# Substitutions in a minibinder against a YbjQ family protein

The target was a YbjQ family protein from uncultured Litoreibacter sp.: MIISTTHSIENRPITTYHGLVFSEVVMGSNFMRDIIVRFTDFFGGRSGQIEWKLNQAREIALKDIREKAQKAGGNAIVGVQVLSGGGRMISVSIQGTAVTVDAAK

The starting design was an 88-residue minibinder: SIEELIKLFYRLIKEVKNGKVSAISAYLLLYSLVERAMNNKNISPEFKKLLKEYKARLNKFKDKIDPDGVVALITDFIEILKEIMKNQ

Structure prediction before any mutation:
Amino acid sequence: MIISTTHSIENRPITTYHGLVFSEVVMGSNFMRDIIVRFTDFFGGRSGQIEWKLNQAREIALKDIREKAQKAGGNAIVGVQVLSGGGRMISVSIQGTAVTVDAAK
Amino acid sequence: SIEELIKLFYRLIKEVKNGKVSAISAYLLLYSLVERAMNNKNISPEFKKLLKEYKARLNKFKDKIDPDGVVALITDFIEILKEIMKNQ
């Protein structure tokens, strides 16, 4: 499956728009931090810090939107964006438009 | 205490079921906790064995992360915690 940040794929016309595909990982909610703190108090042994692996989160989110696009009947995702939210809750989200693109030429 | 931690994991199940916590976020939380515990030299061999088997399930699950599957994974993690609590 082709995944691109561009809104089109050179020489492969879009024949069908299947709609938005979206995946979000919420990082650092107060509730989830409470779990981390309590777990660390009992099992952690070292500093109480558990690092969120942004690369792992992004990789899983990309896989998720690829599977959603495939279920929708798409062979590509265009206009892919990685979005980050701030404030009390930090989130990483990936979105794009699932499409069917024709064969090259 | 472990009892308080178990209560928080039961709440996590509720939050995943009602959509307030995504399956991917809950999966990543579980993965991070298991990795941290397995890197702790002071955990018992019994706990380490349980975590190793659980981590193998997490690795198989990463290919299809969904709410029902994550609820099952959290439930199994709660059972591991209960087993460890018997020795405390």

The site included a hydrophobic helical face of the target (Phe31, Ile35, Phe39, Phe42, Phe43), a strand (Ser23 to Met27), a loop bearing Ile50 and Trp52, and a helix bearing Ala57 and Ile60. Binder helices 1 and 4 met the hydrophobic face, while helix 2 spanned all these regions. All structures and binding effects reported here were computed, and none was measured. Each step was compared with the baseline, the best design up to that point, and substitutions always refer to the binder.

(1) Predicted binding to the target was improved under Asn40Ser. In this loop position, serine kept the hydrogen bond to the backbone of target Phe43 but gave up packing against Gly44. Nearby, binder Arg36 gained contact with target Phe39, and binder Ala37 with target Phe43. The smaller polar side chain may have let the end of helix 2 settle against these rings. The variant became the baseline.

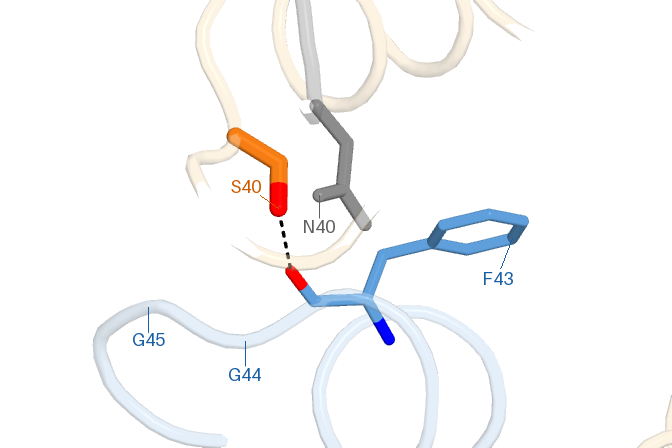
Asn40Ser, with the old side chain in gray, the new one in orange, and target Phe43, Gly44 and Gly45 in blue. Here and below, any dashes link polar atoms that lie close in one sampled model; the discussion ignores those that don't recur across predictions.

(2) Glu4Pro/Leu5Arg/Leu28Ile was evaluated next and gave a looser predicted binder than the baseline. In helix 1, Pro4 lost the salt bridge to target Arg38, and Arg5 exchanged target Phe39 for Phe42. In helix 2, Ile28 reached target Trp52 but left Met27 and Gln56. Proline in a helix, a positive charge beside target Arg38 and altered packing were all plausible costs. The substitutions were discarded.

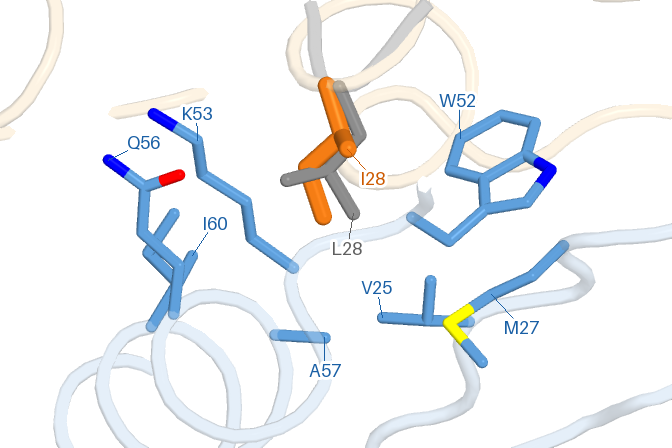
Leu28Ile among target residues including Met27, Trp52, Gln56 and Ala57.

(3) When the binder took on Leu12Ser/Phe47Leu/Leu81Arg, the result was essentially no change in modelled binding. Ser12 in helix 1 retained target Phe31 but lost Ile35. Arg81 in helix 4 moved from target Phe43 to Phe42, while Leu47 in helix 3 picked up target Phe43. Binder Leu5 also gained target Ile35, so other side chains may have covered the vacated surfaces. The baseline was retained.

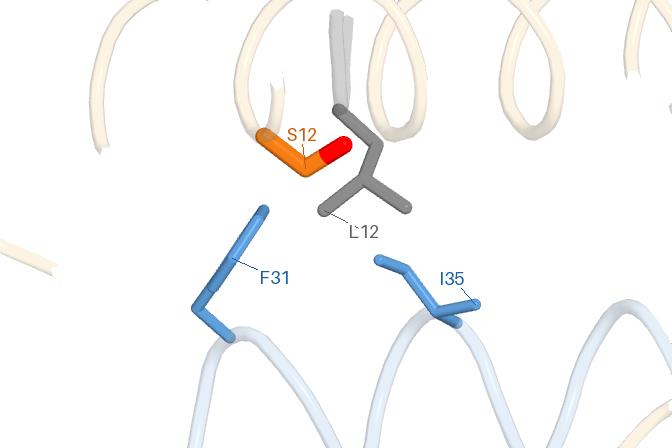
Leu12Ser beside target Phe31 and Ile35.

(4) In the modelled complex, Glu4Asp/Glu15Arg/Leu28Phe was an affinity-enhancing change. Phe28 kept the leucine's contacts with target Met27, Gln56 and Ala57 and added Val25, Trp52, Ile60 and Ile90. In helix 1, Asp4 touched target Arg38 without the former salt bridge, and position 15 stayed against target Phe31. Better filling of a largely hydrophobic pocket by the aromatic ring was the likeliest explanation, although its effect was not isolated. All three substitutions were carried forward.

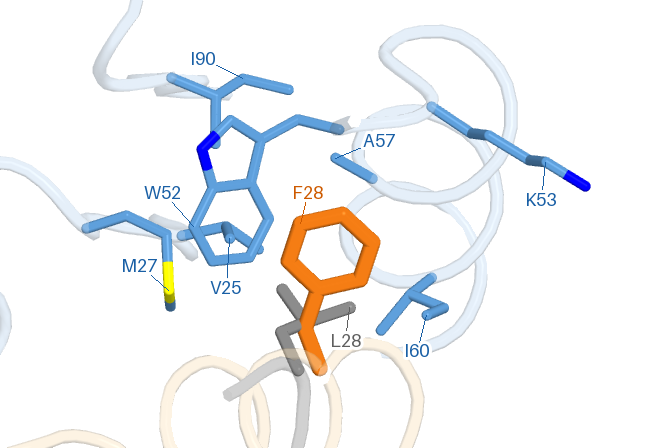
Leu28Phe among target residues including Val25, Met27, Trp52, Ile60 and Ile90.

(5) Predicted binding was severely impaired under Ser25Ala/Leu29Ser/Asp63Asn. In helix 2, Ala25 lacked the hydroxyl of serine, and the hydrogen bonds to the backbone of target Glu24 and Val26 disappeared. Leu29 had lain against target Met27, Met32, Ile35 and Ile36, whereas Ser29 met only Trp52. In helix 3, Asn63 lost the salt bridge to target Lys63. Weakening both the polar and the hydrophobic hold of helix 2 probably contributed, and the set was rejected.

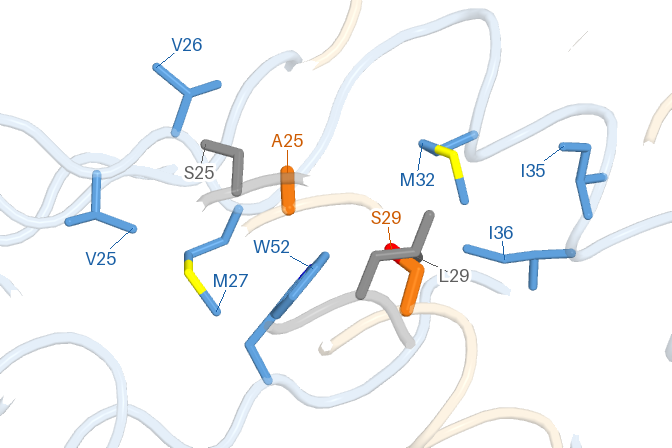
Leu29Ser and Ser25Ala with target residues including Val26, Met27, Met32, Ile35 and Trp52.

(6) Asn42Arg was evaluated alone, and the resulting binder was predicted to be looser than the baseline. The loop asparagine had only grazed target Phe43 and Gly44; arginine rested against both and hydrogen-bonded to the backbone of target Asp41. Elsewhere, binder Ser22 lost its hydrogen bond to target Glu24, and binder Ile24 lost target Glu24 and Ala61. These distant losses may have outweighed the local gain. Asn42 was retained.

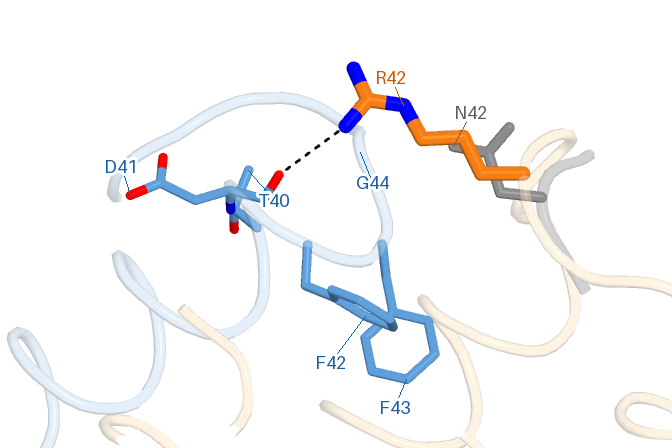
Asn42Arg beside target Thr40 to Gly44.

(7) Introducing Arg15Asn/Ile24Leu/Arg36Asn resulted in no appreciable change in computed binding. Asn15 still met target Phe31, and Leu24, at the start of helix 2, kept all of the isoleucine's partners except target Glu24. Asn36 retained target Ile50 but lost Phe39 and the hydrogen bonds to the backbone of Gly44 and Gln49. New hydrophobic contacts, including binder Val21 with target Phe31 and Met32, may have compensated. The baseline stood.

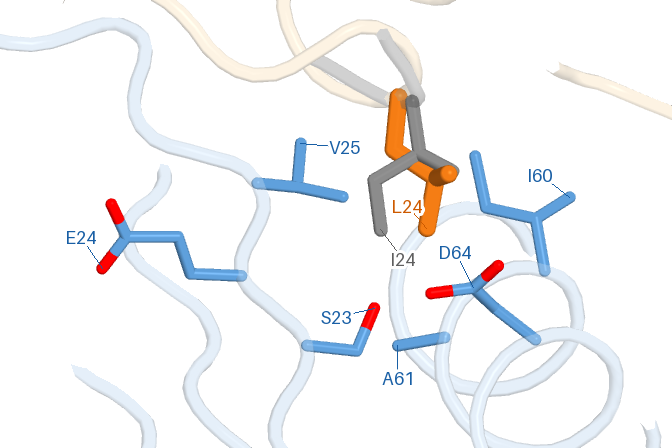
Ile24Leu with target residues including Glu24, Val25, Ile60 and Asp64.

(8) For the binder in complex with the target, Leu29Ile/Ala37Lys was predicted to reduce affinity. Ile29 kept target Met32 but lost Met27, Ile35 and Ile36. Further along helix 2, Lys37 added contact with target Phe39 and a hydrogen bond to the Phe43 backbone, while binder Ser22 again lost its bond to the target strand. Isoleucine branches closer to the backbone than leucine and may have fitted this surface less well, though the lysine could also have contributed. Neither was kept.

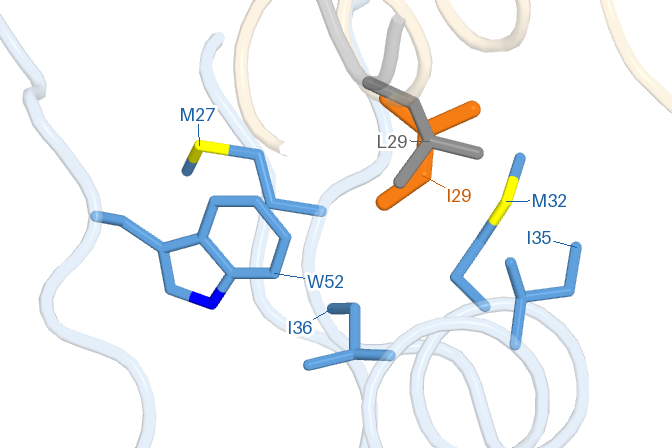
Leu29Ile with target Met27, Met32, Ile35, Ile36 and Trp52.

(9) Under Arg11Asp/Phe28Asn, predicted binding was greatly impaired. Arg11 in helix 1 had rested on target Phe31, and Phe28 had occupied the pocket around target Met27, Trp52 and Ile60. The variant could not be placed reliably on the target, so its contacts could not be read. A small polar amide would be expected to suit that pocket poorly, but the charge reversal at position 11 was not tested separately. The pair was discarded.

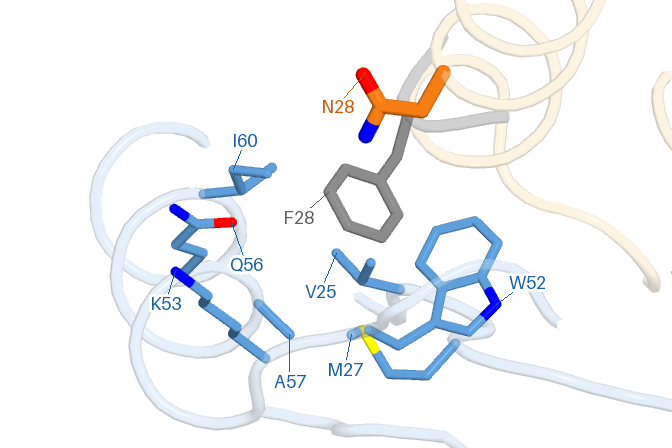
Phe28Asn with target residues including Val25, Met27, Trp52 and Ile60.

(10) Evaluation of Lys7Gly/Ile24Pro/Asp63Gly gave a tighter predicted binder than the baseline. Position 7 in helix 1 had no stable target contact before or after. Pro24 kept target Asp64 but lost Glu24, Val25, Ile60 and Ala61, and Gly63 gave up the salt bridge to target Lys63. Although binder Ile65 gained target Ile60, the contacts did not explain the improvement. Proline is often favorable at the start of a helix, which may have helped. All three substitutions entered the baseline.

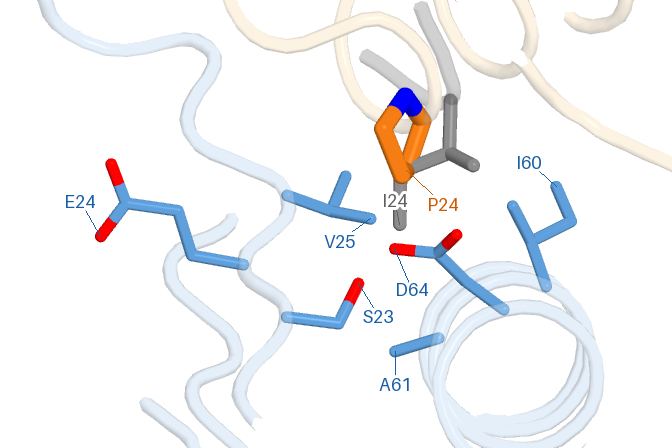
Ile24Pro with target residues including Glu24, Val25, Ile60 and Asp64.

(11) When the binder took on Ser32Lys/Lys86Ala, the result was an improvement in predicted binding. Ser32 in helix 2 had touched only target Trp52; lysine also lay against Ile50 and hydrogen-bonded to the backbone of Glu51. Its long aliphatic stem and terminal amine appeared well matched to this loop. Position 86 in helix 4 had no persistent target contact in either form, making Lys32 the more likely, though unproven, contributor. Both were carried forward.

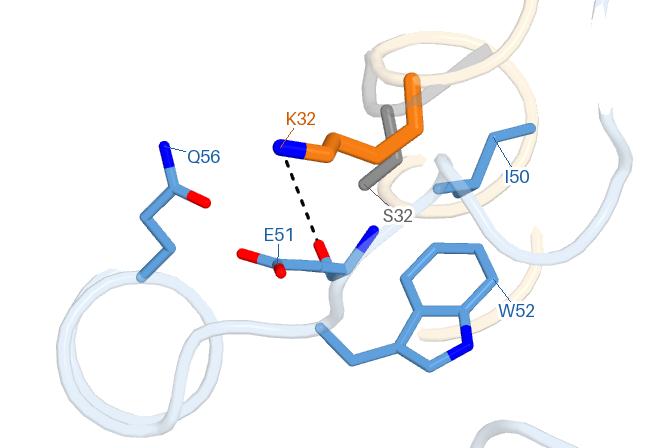
Ser32Lys beside target Ile50, Glu51, Trp52 and Gln56.

(12) In the computed complex, Asp4Lys/Asn42Arg was approximately affinity-neutral. Asp4 formed a salt bridge with target Arg38 in this baseline; Lys4 kept the packing but brought like charges together. Arg42 turned a marginal contact with target Gly44 into packing against Phe43 and Gly44, with hydrogen bonds to the backbone of Asp41 and Phe42. The two effects could have cancelled, or both could have been small. The pair was not adopted.

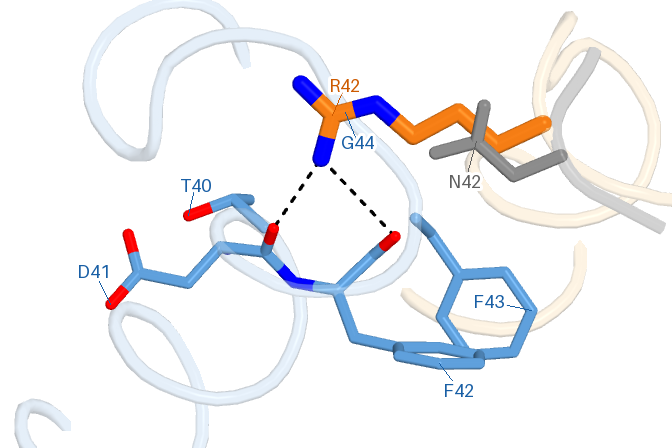
Asn42Arg with target residues including Asp41, Phe42, Phe43 and Gly44.

(13) Modelled binding was preserved under Asn42Arg/Phe61Ala. Arg42 again bonded to the backbone of target Asp41 and Phe42 and lay against Phe43. Position 61 in helix 3 made no lasting target contact as either residue, while binder Lys62 gained a salt bridge to target Glu59. The added polar contacts brought no evident benefit, possibly because water competes well for such groups. The baseline was unchanged.

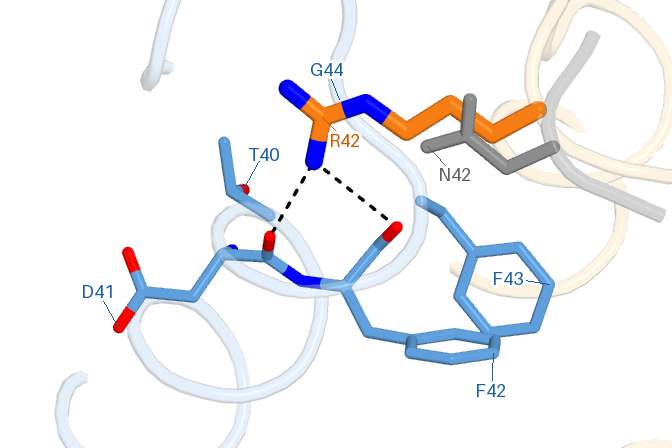
Asn42Arg alongside the target segment from Thr40 to Gly44.

(14) Tyr27His/Ile84Val was then evaluated, and the resulting binder was predicted to be far looser than the baseline. Tyr27 in helix 2 had covered target Ile60, and Ile84 in helix 4 had met target Phe42 and Phe43. Neither smaller replacement held a stable contact. The loss of hydrophobic packing in separate parts of the site probably explained the drop, but the share of each was unresolved. Both were rejected.

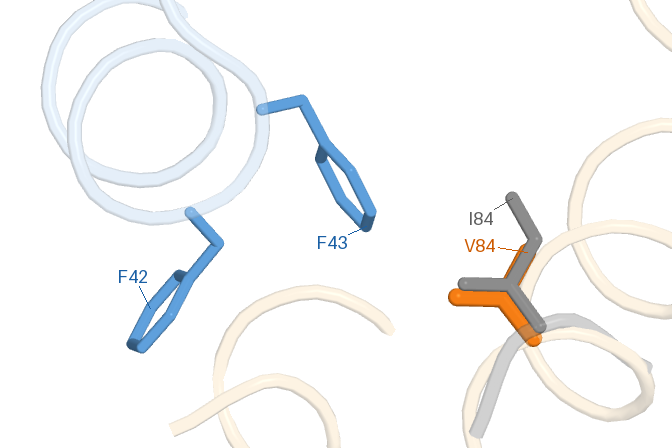
Ile84Val beside target Phe42 and Phe43.

(15) Introducing Asn42Arg/Phe47Met/Lys64His left predicted binding about the same. Arg42 bonded to the backbone of target Asp41 and contacted Phe43 and Gly44. Met47, like the phenylalanine, had no consistent target partner, and loop residue His64 only brushed target Glu67, as lysine had brushed Glu67 and Lys71. Binder Asp4 lost its salt bridge and binder Ile65 its backbone hydrogen bond to target Glu67, perhaps offsetting any gain. The baseline was kept.

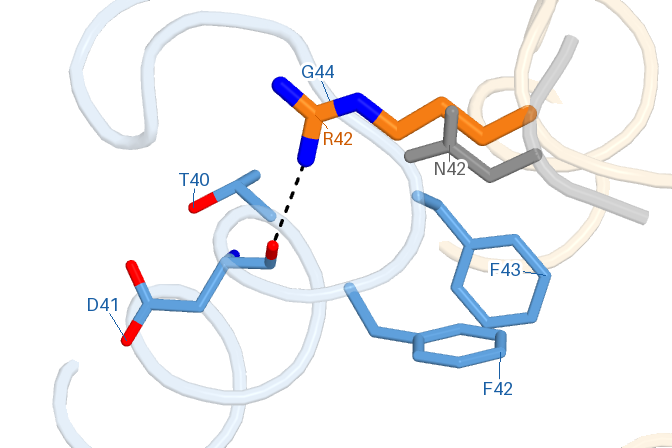
Asn42Arg near target residues including Asp41, Phe43 and Gly44.

(16) On its own, Asp4Lys was an approximately affinity-neutral change in the modelled complex. Lysine stayed against target Arg38, replacing the salt bridge with a like-charge pairing, and binder Lys62 gained a salt bridge to target Glu59. Charge at position 4 therefore seemed to matter little, which suggested that both effects in step 12 had been small. Asp4 was retained.

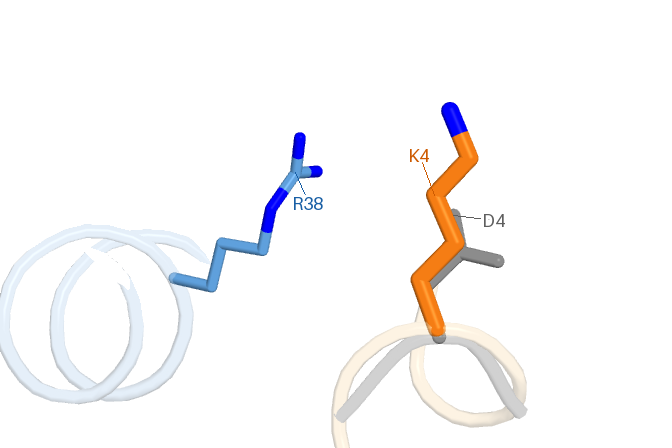
Asp4Lys beside target Arg38.

The best design was the baseline established in step 11, carrying Glu4Asp/Lys7Gly/Glu15Arg/Ile24Pro/Leu28Phe/Ser32Lys/Asn40Ser/Asp63Gly/Lys86Ala. It was predicted to bind far better than the starting design, and its interface was modelled with confidence.

Its sequence was: SIEDLIGLFYRLIKRVKNGKVSAPSAYFLLYKLVERAMNSKNISPEFKKLLKEYKARLNKFKGKIDPDGVVALITDFIEILKEIMANQ

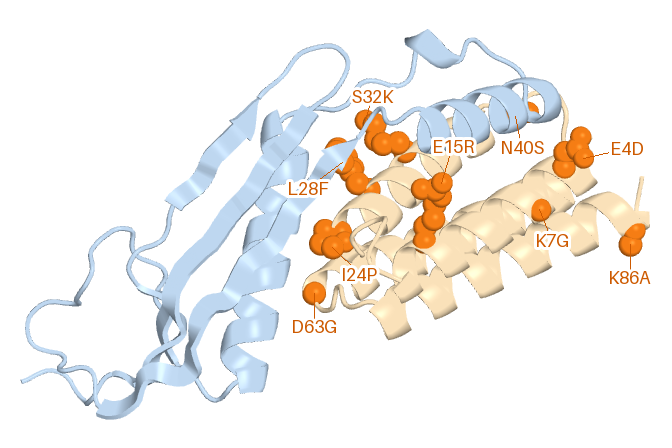
The final complex, with the target in pale blue, the binder in pale orange, and side chains that differ from the start as orange spheres.

Overall, the predictions favored an interface centered on binder helix 2. They supported a large aromatic residue, phenylalanine, at position 28 for the pocket formed by target Met27, Trp52, Ala57 and Ile60, and leucine at 29 against target Ile35 and Ile36. They also favored polar groups able to reach the target backbone: Ser25 for target Val26, Lys32 for target Glu51 and the small loop residue Ser40 for target Phe43. Around this center, binder Tyr27 covered target Ile60, and nonpolar residues of helices 1 and 4, including Ile84, covered the target's phenylalanine-rich face. Proline suited the best design at position 24. Of these preferences, only Ser40 was isolated by a single substitution; the rest were inferred from combined changes and contacts.

The predictions argued against sets that shortened side chains at binder positions 27 and 84, placed isoleucine or small polar residues at 28 or 29, or removed the hydroxyl at 25. Salt bridges from positions 4 and 63 appeared dispensable, and arginine at 42 added contacts without improving predicted binding in any variant that carried it.